The target is a tail fiber assembly protein from Vibrio, or possibly one domain of it.

Target sequence: MKNVDVETPEAQIIHEQVYFGHGEKQITLIWNGISDKPDPEGDWIEMHGPKPIMGRYYADQDGTWKPLSQENYELEILQVDEVRRNAYFQFVSPLIEEAKIKRDLIKTPEAIAEAEELDRQTLAARLKIQQEHPWPKLPDSA

Starting antibody Fv, numbered sequentially along each chain: VH: EVQLQQSGAELVKPGASVKISCKASGYHFLPSPINWVKQSRGKSLEWIGYIRFLRAEINYNQRFKGKATLTVDKSSSTAYIQLNSLTSEDSAVYYCAREEDPYEGQFDYWGQGTSVTVSS VL: DIVMTQTTSSLSASLGDRVTISCRASQDISVLLNWYQQKPDGTVKLLLYYAKILQSGVPSRFSGSGSGTDYSLTISNLEPEDIATYYCQQSDSTPFTFGGGTKLEIK

Folding the sequences together gives this model.
């Protein structure tokens, strides 16, 4: 369980969560088993489990999450790639350039130490970008 | 598990062409480039270029423009290098290698290599 | 093109030894340097990236150092499987370029 920190003053009873998907709106609903059950004629489908985190899925009548078409998936990859390229240019390239300036032009022991720290920050920034902008998952052949 | 499986060894005559395949599996191959690297006997590794599966984005080492043509087939997750007008200087082992992310230039998985022998 | 130089083309050492392999770039490559191991059968694998970060599955007896133009790979406590040729490669700019290789033999 992840998501929610603390704000449940009465966490005495944990009901089994029931997942619903909407066939047309591509949204999900978690039902706690206590409140009014979602209306089936509102195109809500009881799912066997949660919507997969990666990629785009629709709720199939059989209660399984089915991936969108291959073309839509490839478009999603292009969108992630553009976001990553922009983030690398904005957050990584300046660190590399600054490290080179400190190491090659300034050259004081302090500047060299700062360049080494910038090199470490470069790796951390690349990893952070990858974590924040993951590739969408291929539904069948990935 | 990441795998790059290359086609088998080639024995060819001067002036011919050869096409080497590299099938990618076990990872998100569409955004990741496939790089091609040449190694002549007893010599170092030479980078030929890369190609991405998505939209076939290509970057050639200028020394190999005209000699090598890189292509991909997304439906089979296969990258290809075609070598034209072969001479004895093209005799080498040719590797494919992936970059997990196109901005890193790190070849973290390599194919097994394909030996090309150009004999008179 | 950035020229990568490994001045030592071959090394001979005993099991358990520590060896250091040097690599020099013709210009600052900002630790964008990778090390590869090529076994005698031709199998190639990445050992280190960003000059000193170990690739997953690589033993800790491998380490790297350097910045700017001068880099090195150190192998501690040599084992028989370390018989290989070691290449450095810069990823600062295309064309990506490799050093000439250093062949390690164990007596």
């Amino acid at each position: 369980m992840k998501n929610v920190d603390v704000e449940t003053p009465e966490a005495q009873i944990i009901h089994e969560q029931v997942y619903f998907g909407h066939g047309e709106k591509q949204i999900t609903l978690i039902w706690n088993g206590i409140s009014d059950k979602p209306d089936p004629e509102g195109d809500w489908i009881e799912m066997h489990g949660p919507k997969p985190i990666m990629g785009r899925y629709y709720a199939d009548q059989d209660g399984t999450w089915k991936p969108l078409s291959q073309e839509n998936y490839e478009l999603e990859i292009l969108q992630v790639d553009e976001v990553r390229r922009n983030a690398y240019f904005q957050f990584v390239s300046p660190l590399i350039e600054e490290a080179k300036i400190k190491r090659d032009l300034i050259k004081t022991p302090e500047a060299i130490a700062e360049a080494e720290e910038l090199d470490r920050q470069t790796l951390a920034a690349r990893l952070k970008i990858q974590q924040e902008h993951p590739w969408p998952k291929l539904p069948d052949s990935a | 598990e990441v795998q790059l499986q290359q086609s088998g060894a080639e024995l060819v005559k001067p002036g011919a062409s050869v096409k080497i395949s590299c099938k990618a599996s076990g990872y998100h191959f569409l955004p990741s480039p496939i790089n091609w690297v040449k190694q002549s006997r007893g010599k170092s590794l030479e980078w030929i270029g890369y190609i991405r599966f998505l939209r076939a984005e290509i970057n050639y080492n200028q020394r190999f423009k005209g000699k090598a043509t890189l292509t991909v087939d997304k439906s089979s997750s296969t990258a290809y290098i075609q070598l034209n007008s072969l001479t004895s200087e093209d005799s080498a082992v040719y590797y494919c290698a992936r970059e997990e992310d196109p901005y890193e230039g790190q070849f973290d998985y390599w194919g097994q290599g394909t030996s090309v022998t150009v004999s008179s | 093109d950035i020229v990568m130089t490994q001045t030592t083309s071959s090394l001979s050492a005993s099991l358990g030894d520590r060896v250091t392999i040097s690599c020099r770039a013709s210009q600052d490559i900002s630790v964008l340097l990778n090390w590869y191991q090529q076994k005698p059968d031709g199998t190639v694998k990445l050992l280190l990236y960003y000059a000193k970060i170990l690739q997953s599955g690589v033993p800790s007896r491998f380490s790297g150092s350097g910045s700017g133009t001068d880099y090195s790979l150190t192998i501690s406590n040599l084992e028989p499987e370390d018989i290989a040729t070691y290449y450095c490669q810069q990823s600062d700019s295309t064309p990506f370029t490799f050093g000439g290789g250093t062949k390690l033999e164990i007596k």

All structures and binding outcomes here are computed predictions, and none comes from an experiment.

## Design 1: light-chain 32

Light-chain p.Leu32Asp, in CDR-L1, is predicted to improve binding and gives the new template. Leucine only grazes target Ile96, whereas aspartate forms a salt bridge with target Arg126. That charge pairing probably explains the gain, which comes despite heavy-chain Glu57 losing its bridge to target Arg85.

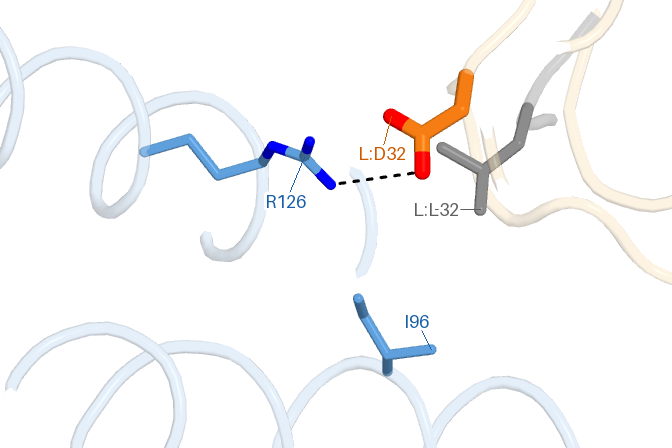
Light-chain p.Leu32Asp near target Ile96 and Arg126, with the old side chain gray, the new one orange and target residues blue. Dashes in these pictures mark polar contacts in a single prediction; the text follows the consensus of the predictions, so the two can differ.

## Design 2: heavy-chain 30

With heavy-chain p.Leu30Ile, in CDR-H1, computed binding is essentially unchanged. Leucine rests against target Tyr73, and isoleucine against Ile77 on the same helix. One hydrophobic contact seems as useful as the other, and the template stays.

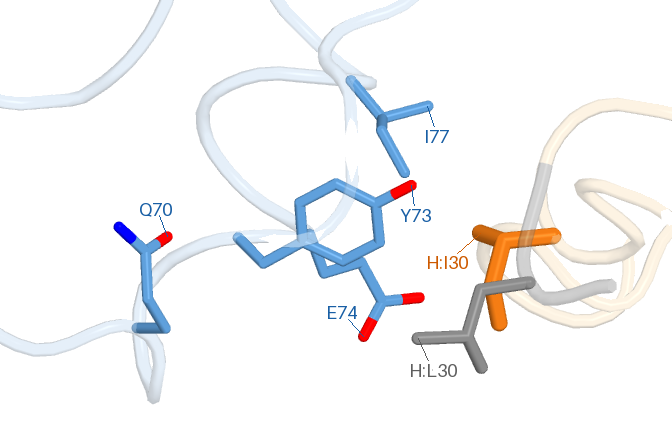
Heavy-chain p.Leu30Ile near target Tyr73 and Ile77.

## Design 3: heavy-chain 103, light-chain 28

Heavy-chain p.Tyr103Asp with light-chain p.Asp28Phe is predicted to bind far worse, and both are dropped. In CDR-H3, tyrosine only brushes target Asp81, and aspartate finds no stable partner. In CDR-L1, phenylalanine lies against target Arg103 but gives up Asp28's salt bridge to it and backbone hydrogen bond to target Lys100. Losing these polar links is a plausible cause, though either edit could contribute.

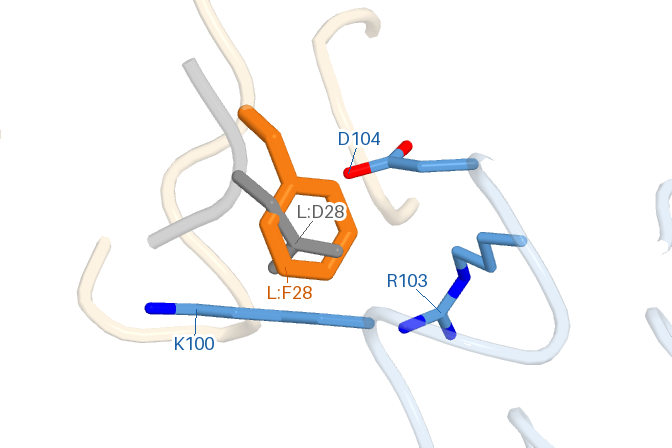
Light-chain p.Asp28Phe beside target Lys100, Arg103 and Asp104.

## Design 4: light-chain 30 and 32

Light-chain p.Ser30Gly and p.Asp32Glu together leave computed binding about level. Glycine loses serine's contact with target Ile96, while glutamate preserves the salt bridge to target Arg126. The charge at position 32 may matter more than side-chain length. Neither edit is kept.

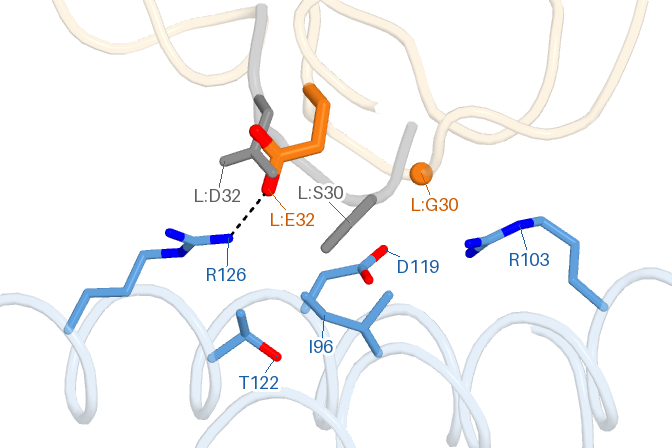
Light-chain p.Ser30Gly and p.Asp32Glu near target Ile96, Arg103 and Arg126.

## Design 5: heavy-chain 102 and 104

Computed binding goes down with heavy-chain p.Pro102Tyr and p.Glu104Arg, both in CDR-H3. Proline sits against target Trp135, but tyrosine makes no lasting contact. Arginine lies along target Tyr88 and Arg126, replacing glutamate's salt bridge to Arg126 with neighbouring positive charges. Lost packing and repulsion could each be responsible, and the template stands.

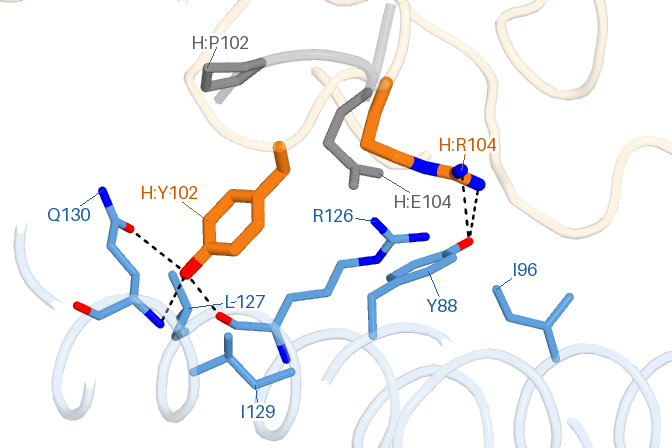
Heavy-chain p.Pro102Tyr and p.Glu104Arg near target Tyr88 and Arg126, with the old binder overlaid on the new pose.

## Design 6: heavy-chain 103, light-chain 28

Combining heavy-chain p.Tyr103Trp and light-chain p.Asp28Ser is predicted to impair binding, so neither carries forward. Tryptophan gains packing against target Arg85, but serine scarcely reaches target Arg103 and Asp104. As in design 3, the Arg103 salt bridge disappears, suggesting that Asp28 is valuable even beside the target's acidic Asp104. Both designs also replace Tyr103, so the effects remain entangled.

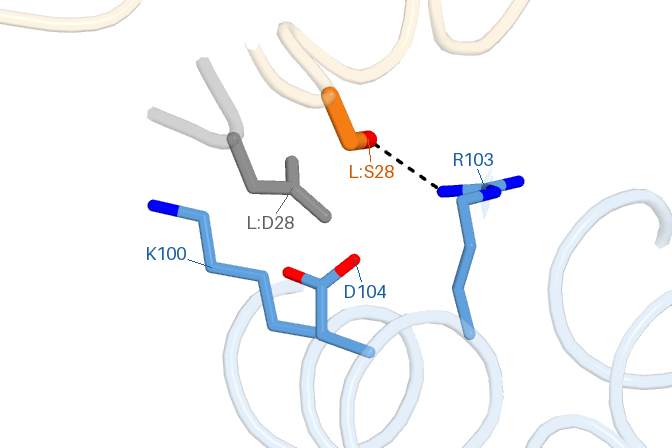
Light-chain p.Asp28Ser beside target Lys100, Arg103 and Asp104.

## Design 7: heavy-chain 52 and 101

Heavy-chain p.Arg52Gln plus p.Asp101Ala is predicted to bind worse and is set aside. Arg52 in CDR-H2 pairs with target Asp81, and Asp101 in CDR-H3 with target Arg84. The neutral replacements hardly touch the target. Losing charge complementarity along this helix probably accounts for the decline, though each edit's share is unknown.

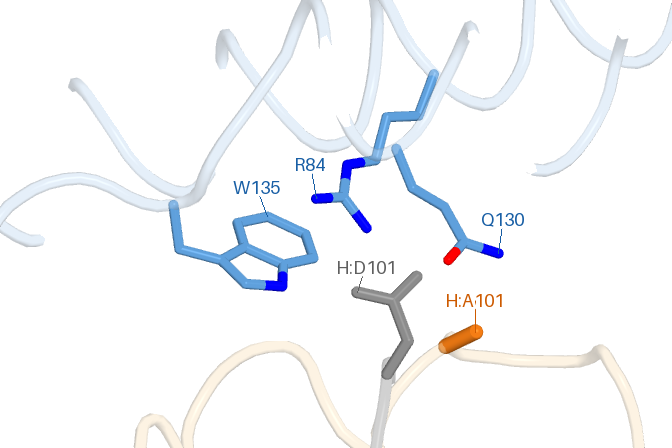
Heavy-chain p.Asp101Ala near target Arg84, Gln130 and Trp135.

## Design 8: heavy-chain 104, light-chain 31

For heavy-chain p.Glu104Tyr with light-chain p.Val31His, computed binding holds steady, as does the template. Tyrosine trades the salt bridge to target Arg126 for packing against it and target Tyr88. In CDR-L1, histidine keeps valine's contact with target Asp119 and adds hydrogen bonds to it and target Glu116. Either the bridge is dispensable or these additions offset its loss.

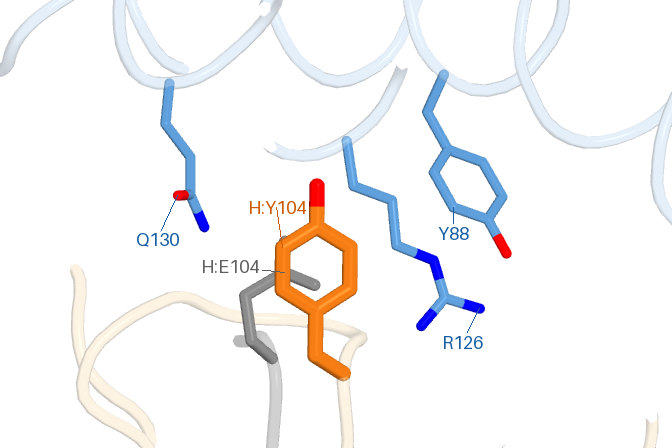
Heavy-chain p.Glu104Tyr near target Tyr88, Arg126 and Gln130.

## Design 9: light-chain 30

Light-chain p.Ser30Asn sends computed binding down and is not retained. Asparagine hydrogen-bonds to target Asp119 but abandons serine's contact with target Ile96. Glycine also loses that contact in design 4 without an overall penalty, so the larger side chain may be the difficulty.

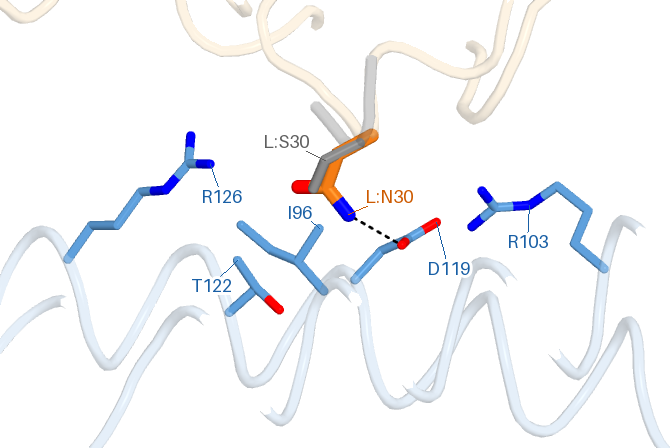
Light-chain p.Ser30Asn near target Ile96 and Asp119.

## Design 10: heavy-chain 56, light-chain 31

With heavy-chain p.Ala56Gly and light-chain p.Val31Ile, computed binding goes up, and both join the template. Valine lies against target Asp119, while the longer isoleucine also reaches target Thr122 and Leu123. Broader packing is a likely benefit. Neither residue at position 56 in CDR-H2 makes a steady contact, but an effect on loop shape remains possible.

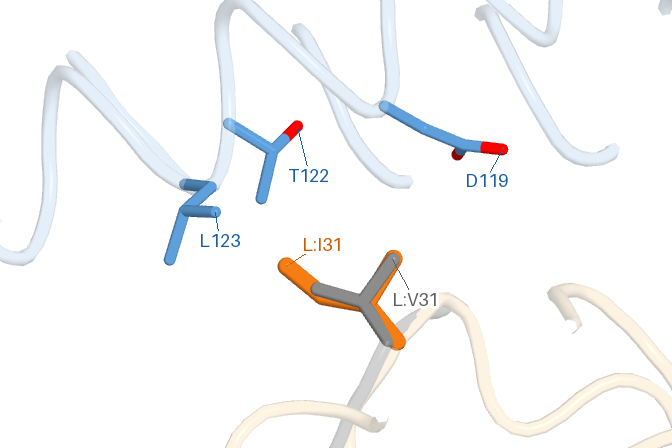
Light-chain p.Val31Ile against target Asp119, Thr122 and Leu123.

## Design 11: heavy-chain 55 and 104

Heavy-chain p.Arg55Gly with p.Glu104Asp is predicted to impair binding, leaving the template as it is. Glycine removes arginine's packing against target Leu78. Aspartate keeps the salt bridge to target Arg126 and adds a hydrogen bond to target Gln130. The lost CDR-H2 contact is therefore the more apparent cost, although neither edit is tested alone.

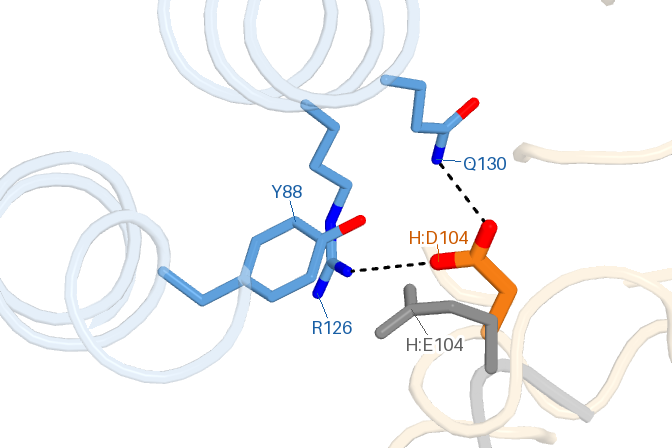
Heavy-chain p.Glu104Asp near target Tyr88, Arg126 and Gln130.

## Design 12: heavy-chain 28 and 33

Heavy-chain p.His28Asn and p.Pro33Asn, both in CDR-H1, yield a design predicted to bind better, which becomes the template. Histidine leans on target Lys137 and Leu138, whereas Asn28 hydrogen-bonds to the backbone of target Pro136. Position 33 has no persistent contact before or after. In CDR-H3, Asp101 gains packing with target Tyr88, and Tyr103 hydrogen-bonds to target Asp81. The benefit may come from the new backbone bond, a subtle reseating of the loops, or both.

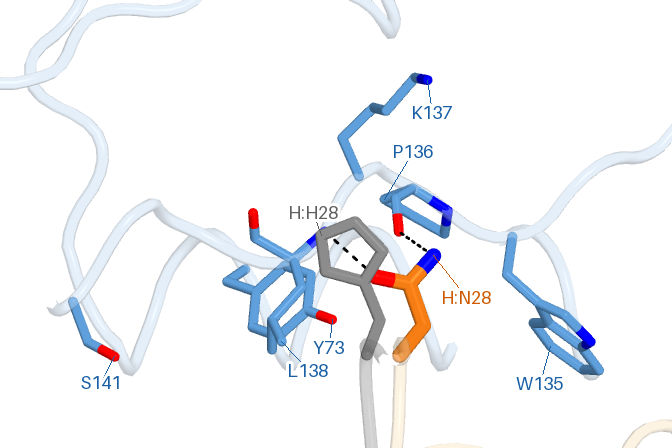
Heavy-chain p.His28Asn beside target Pro136, Lys137 and Leu138.

## Design 13: light-chain 31 and 50

Computed binding goes down with light-chain p.Ile31Arg and p.Tyr50Phe, and both are discarded. Arginine forms salt bridges with target Glu116 and Asp119, but approaches target Arg120 and loses isoleucine's packing on target Thr122 and Leu123. In CDR-L2, phenylalanine lacks tyrosine's hydrogen bond to target Gln130 and its contact with target Leu127. The new, probably exposed, charge pairs apparently cannot make up for these losses.

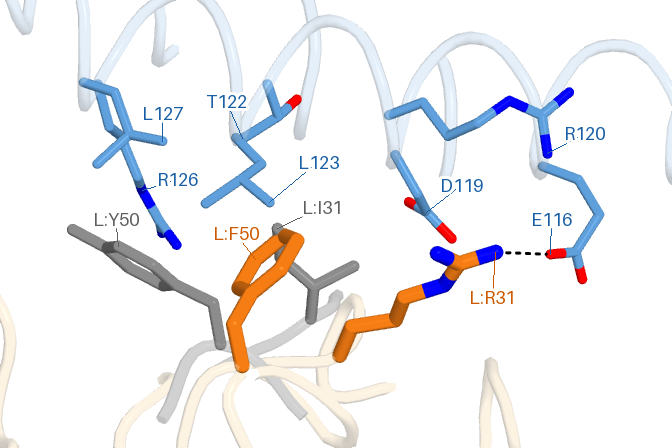
Light-chain p.Ile31Arg and p.Tyr50Phe along target Glu116, Asp119, Arg120, Leu123 and Leu127.

## Design 14: heavy-chain 27, light-chain 31

Heavy-chain p.Tyr27Gln with light-chain p.Ile31Trp is predicted to bind about as well as the template, which remains in place. Either residue at position 27 in CDR-H1 only skims target Leu138. Tryptophan keeps isoleucine's contacts with target Asp119 and Leu123, exchanging Thr122 for Arg120. The site seems to accept extra bulk without rewarding it.

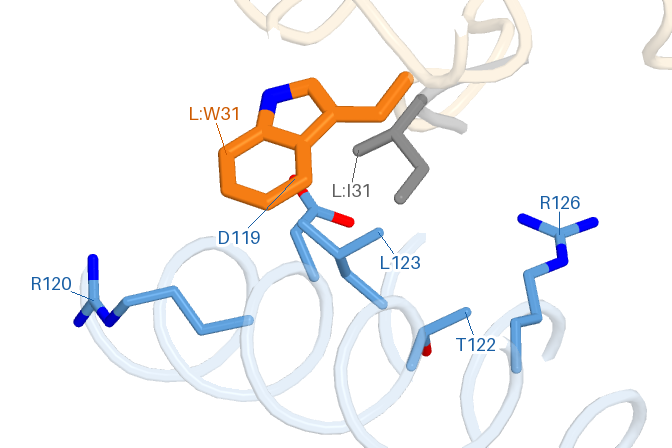
Light-chain p.Ile31Trp against target Asp119, Arg120 and Leu123.

## Design 15: heavy-chain 52, light-chain 53

Pairing heavy-chain p.Arg52Asp with light-chain p.Ile53Met is predicted to impair binding, and neither is adopted. In CDR-L2, methionine covers target Leu123 much as isoleucine does. Asp52, however, loses arginine's salt bridge to target Asp81, which heavy-chain Arg55 takes over. Together with design 7, this suggests that position 52 is the better place for the positive charge, though neither design isolates it.

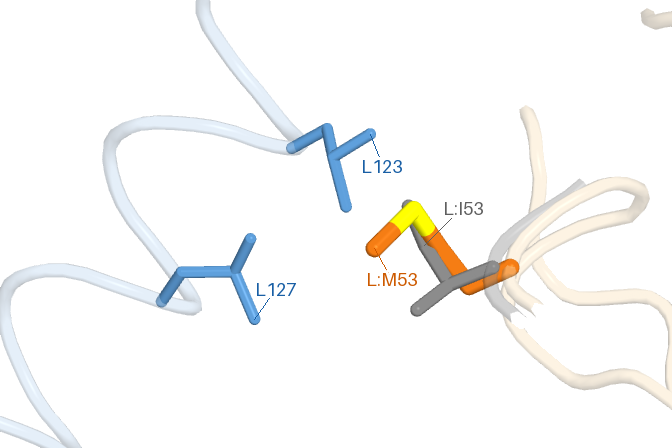
Light-chain p.Ile53Met near target Leu123 and Leu127.

## Design 16: light-chain 30 and 32

Light-chain p.Ser30His with p.Asp32Gln brings computed binding sharply down, and neither is kept. Histidine loses serine's contact with target Ile96, and neutral glutamine cannot sustain the salt bridge to target Arg126. Neighbouring light-chain Asp28 also lets go of target Lys100. Added bulk and lost charge may both unsettle CDR-L1, consistent with designs 1, 4 and 9.

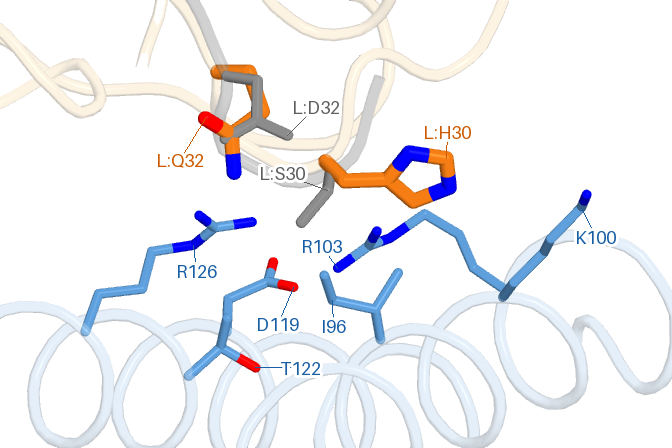
Light-chain p.Ser30His and p.Asp32Gln near target Ile96, Lys100 and Arg126.

## The resulting design and the target's preferences

Design 12 is the best overall and is predicted to bind far better than the starting antibody, with a confidently modelled interface. It carries heavy-chain p.His28Asn, p.Pro33Asn and p.Ala56Gly, and light-chain p.Val31Ile and p.Leu32Asp.

Final sequence: VH: EVQLQQSGAELVKPGASVKISCKASGYNFLPSNINWVKQSRGKSLEWIGYIRFLRGEINYNQRFKGKATLTVDKSSSTAYIQLNSLTSEDSAVYYCAREEDPYEGQFDYWGQGTSVTVSS VL: DIVMTQTTSSLSASLGDRVTISCRASQDISIDLNWYQQKPDGTVKLLLYYAKILQSGVPSRFSGSGSGTDYSLTISNLEPEDIATYYCQQSDSTPFTFGGGTKLEIK

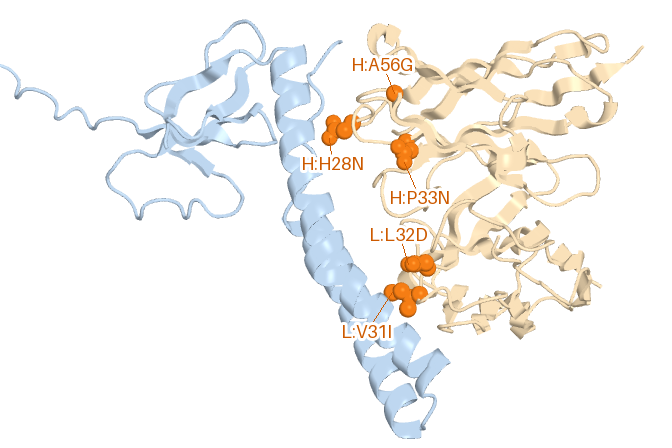
The final complex, with the target pale blue, the binder pale orange and side chains that differ from the start as orange spheres.

The predictions favor charges matched to the target's helices. The clearest case is an acid at light-chain 32 facing target Arg126. Paired edits also support keeping light-chain Asp28 against target Arg103, heavy-chain Asp101 against target Arg84, and heavy-chain Arg52 against target Asp81.

Around these, they favor a small residue at light-chain 30, and hydrophobic cover for target Leu123 from light-chain Ile31, Tyr50 and Ile53. On the heavy chain, the favored arrangement has leucine or isoleucine at 30 near target Ile77, Arg55 on target Leu78, Pro102 on target Trp135, Tyr103 along target Asp81, Arg85 and Tyr88, and Asn28 bonding to the target's Pro136 backbone. Most of this rests on combined edits and is less certain.

The modelling argues against neutralizing or reversing the key charges, placing arginine at heavy-chain 104 beside target Arg126, enlarging light-chain 30, or trading close packing for additional polar contacts.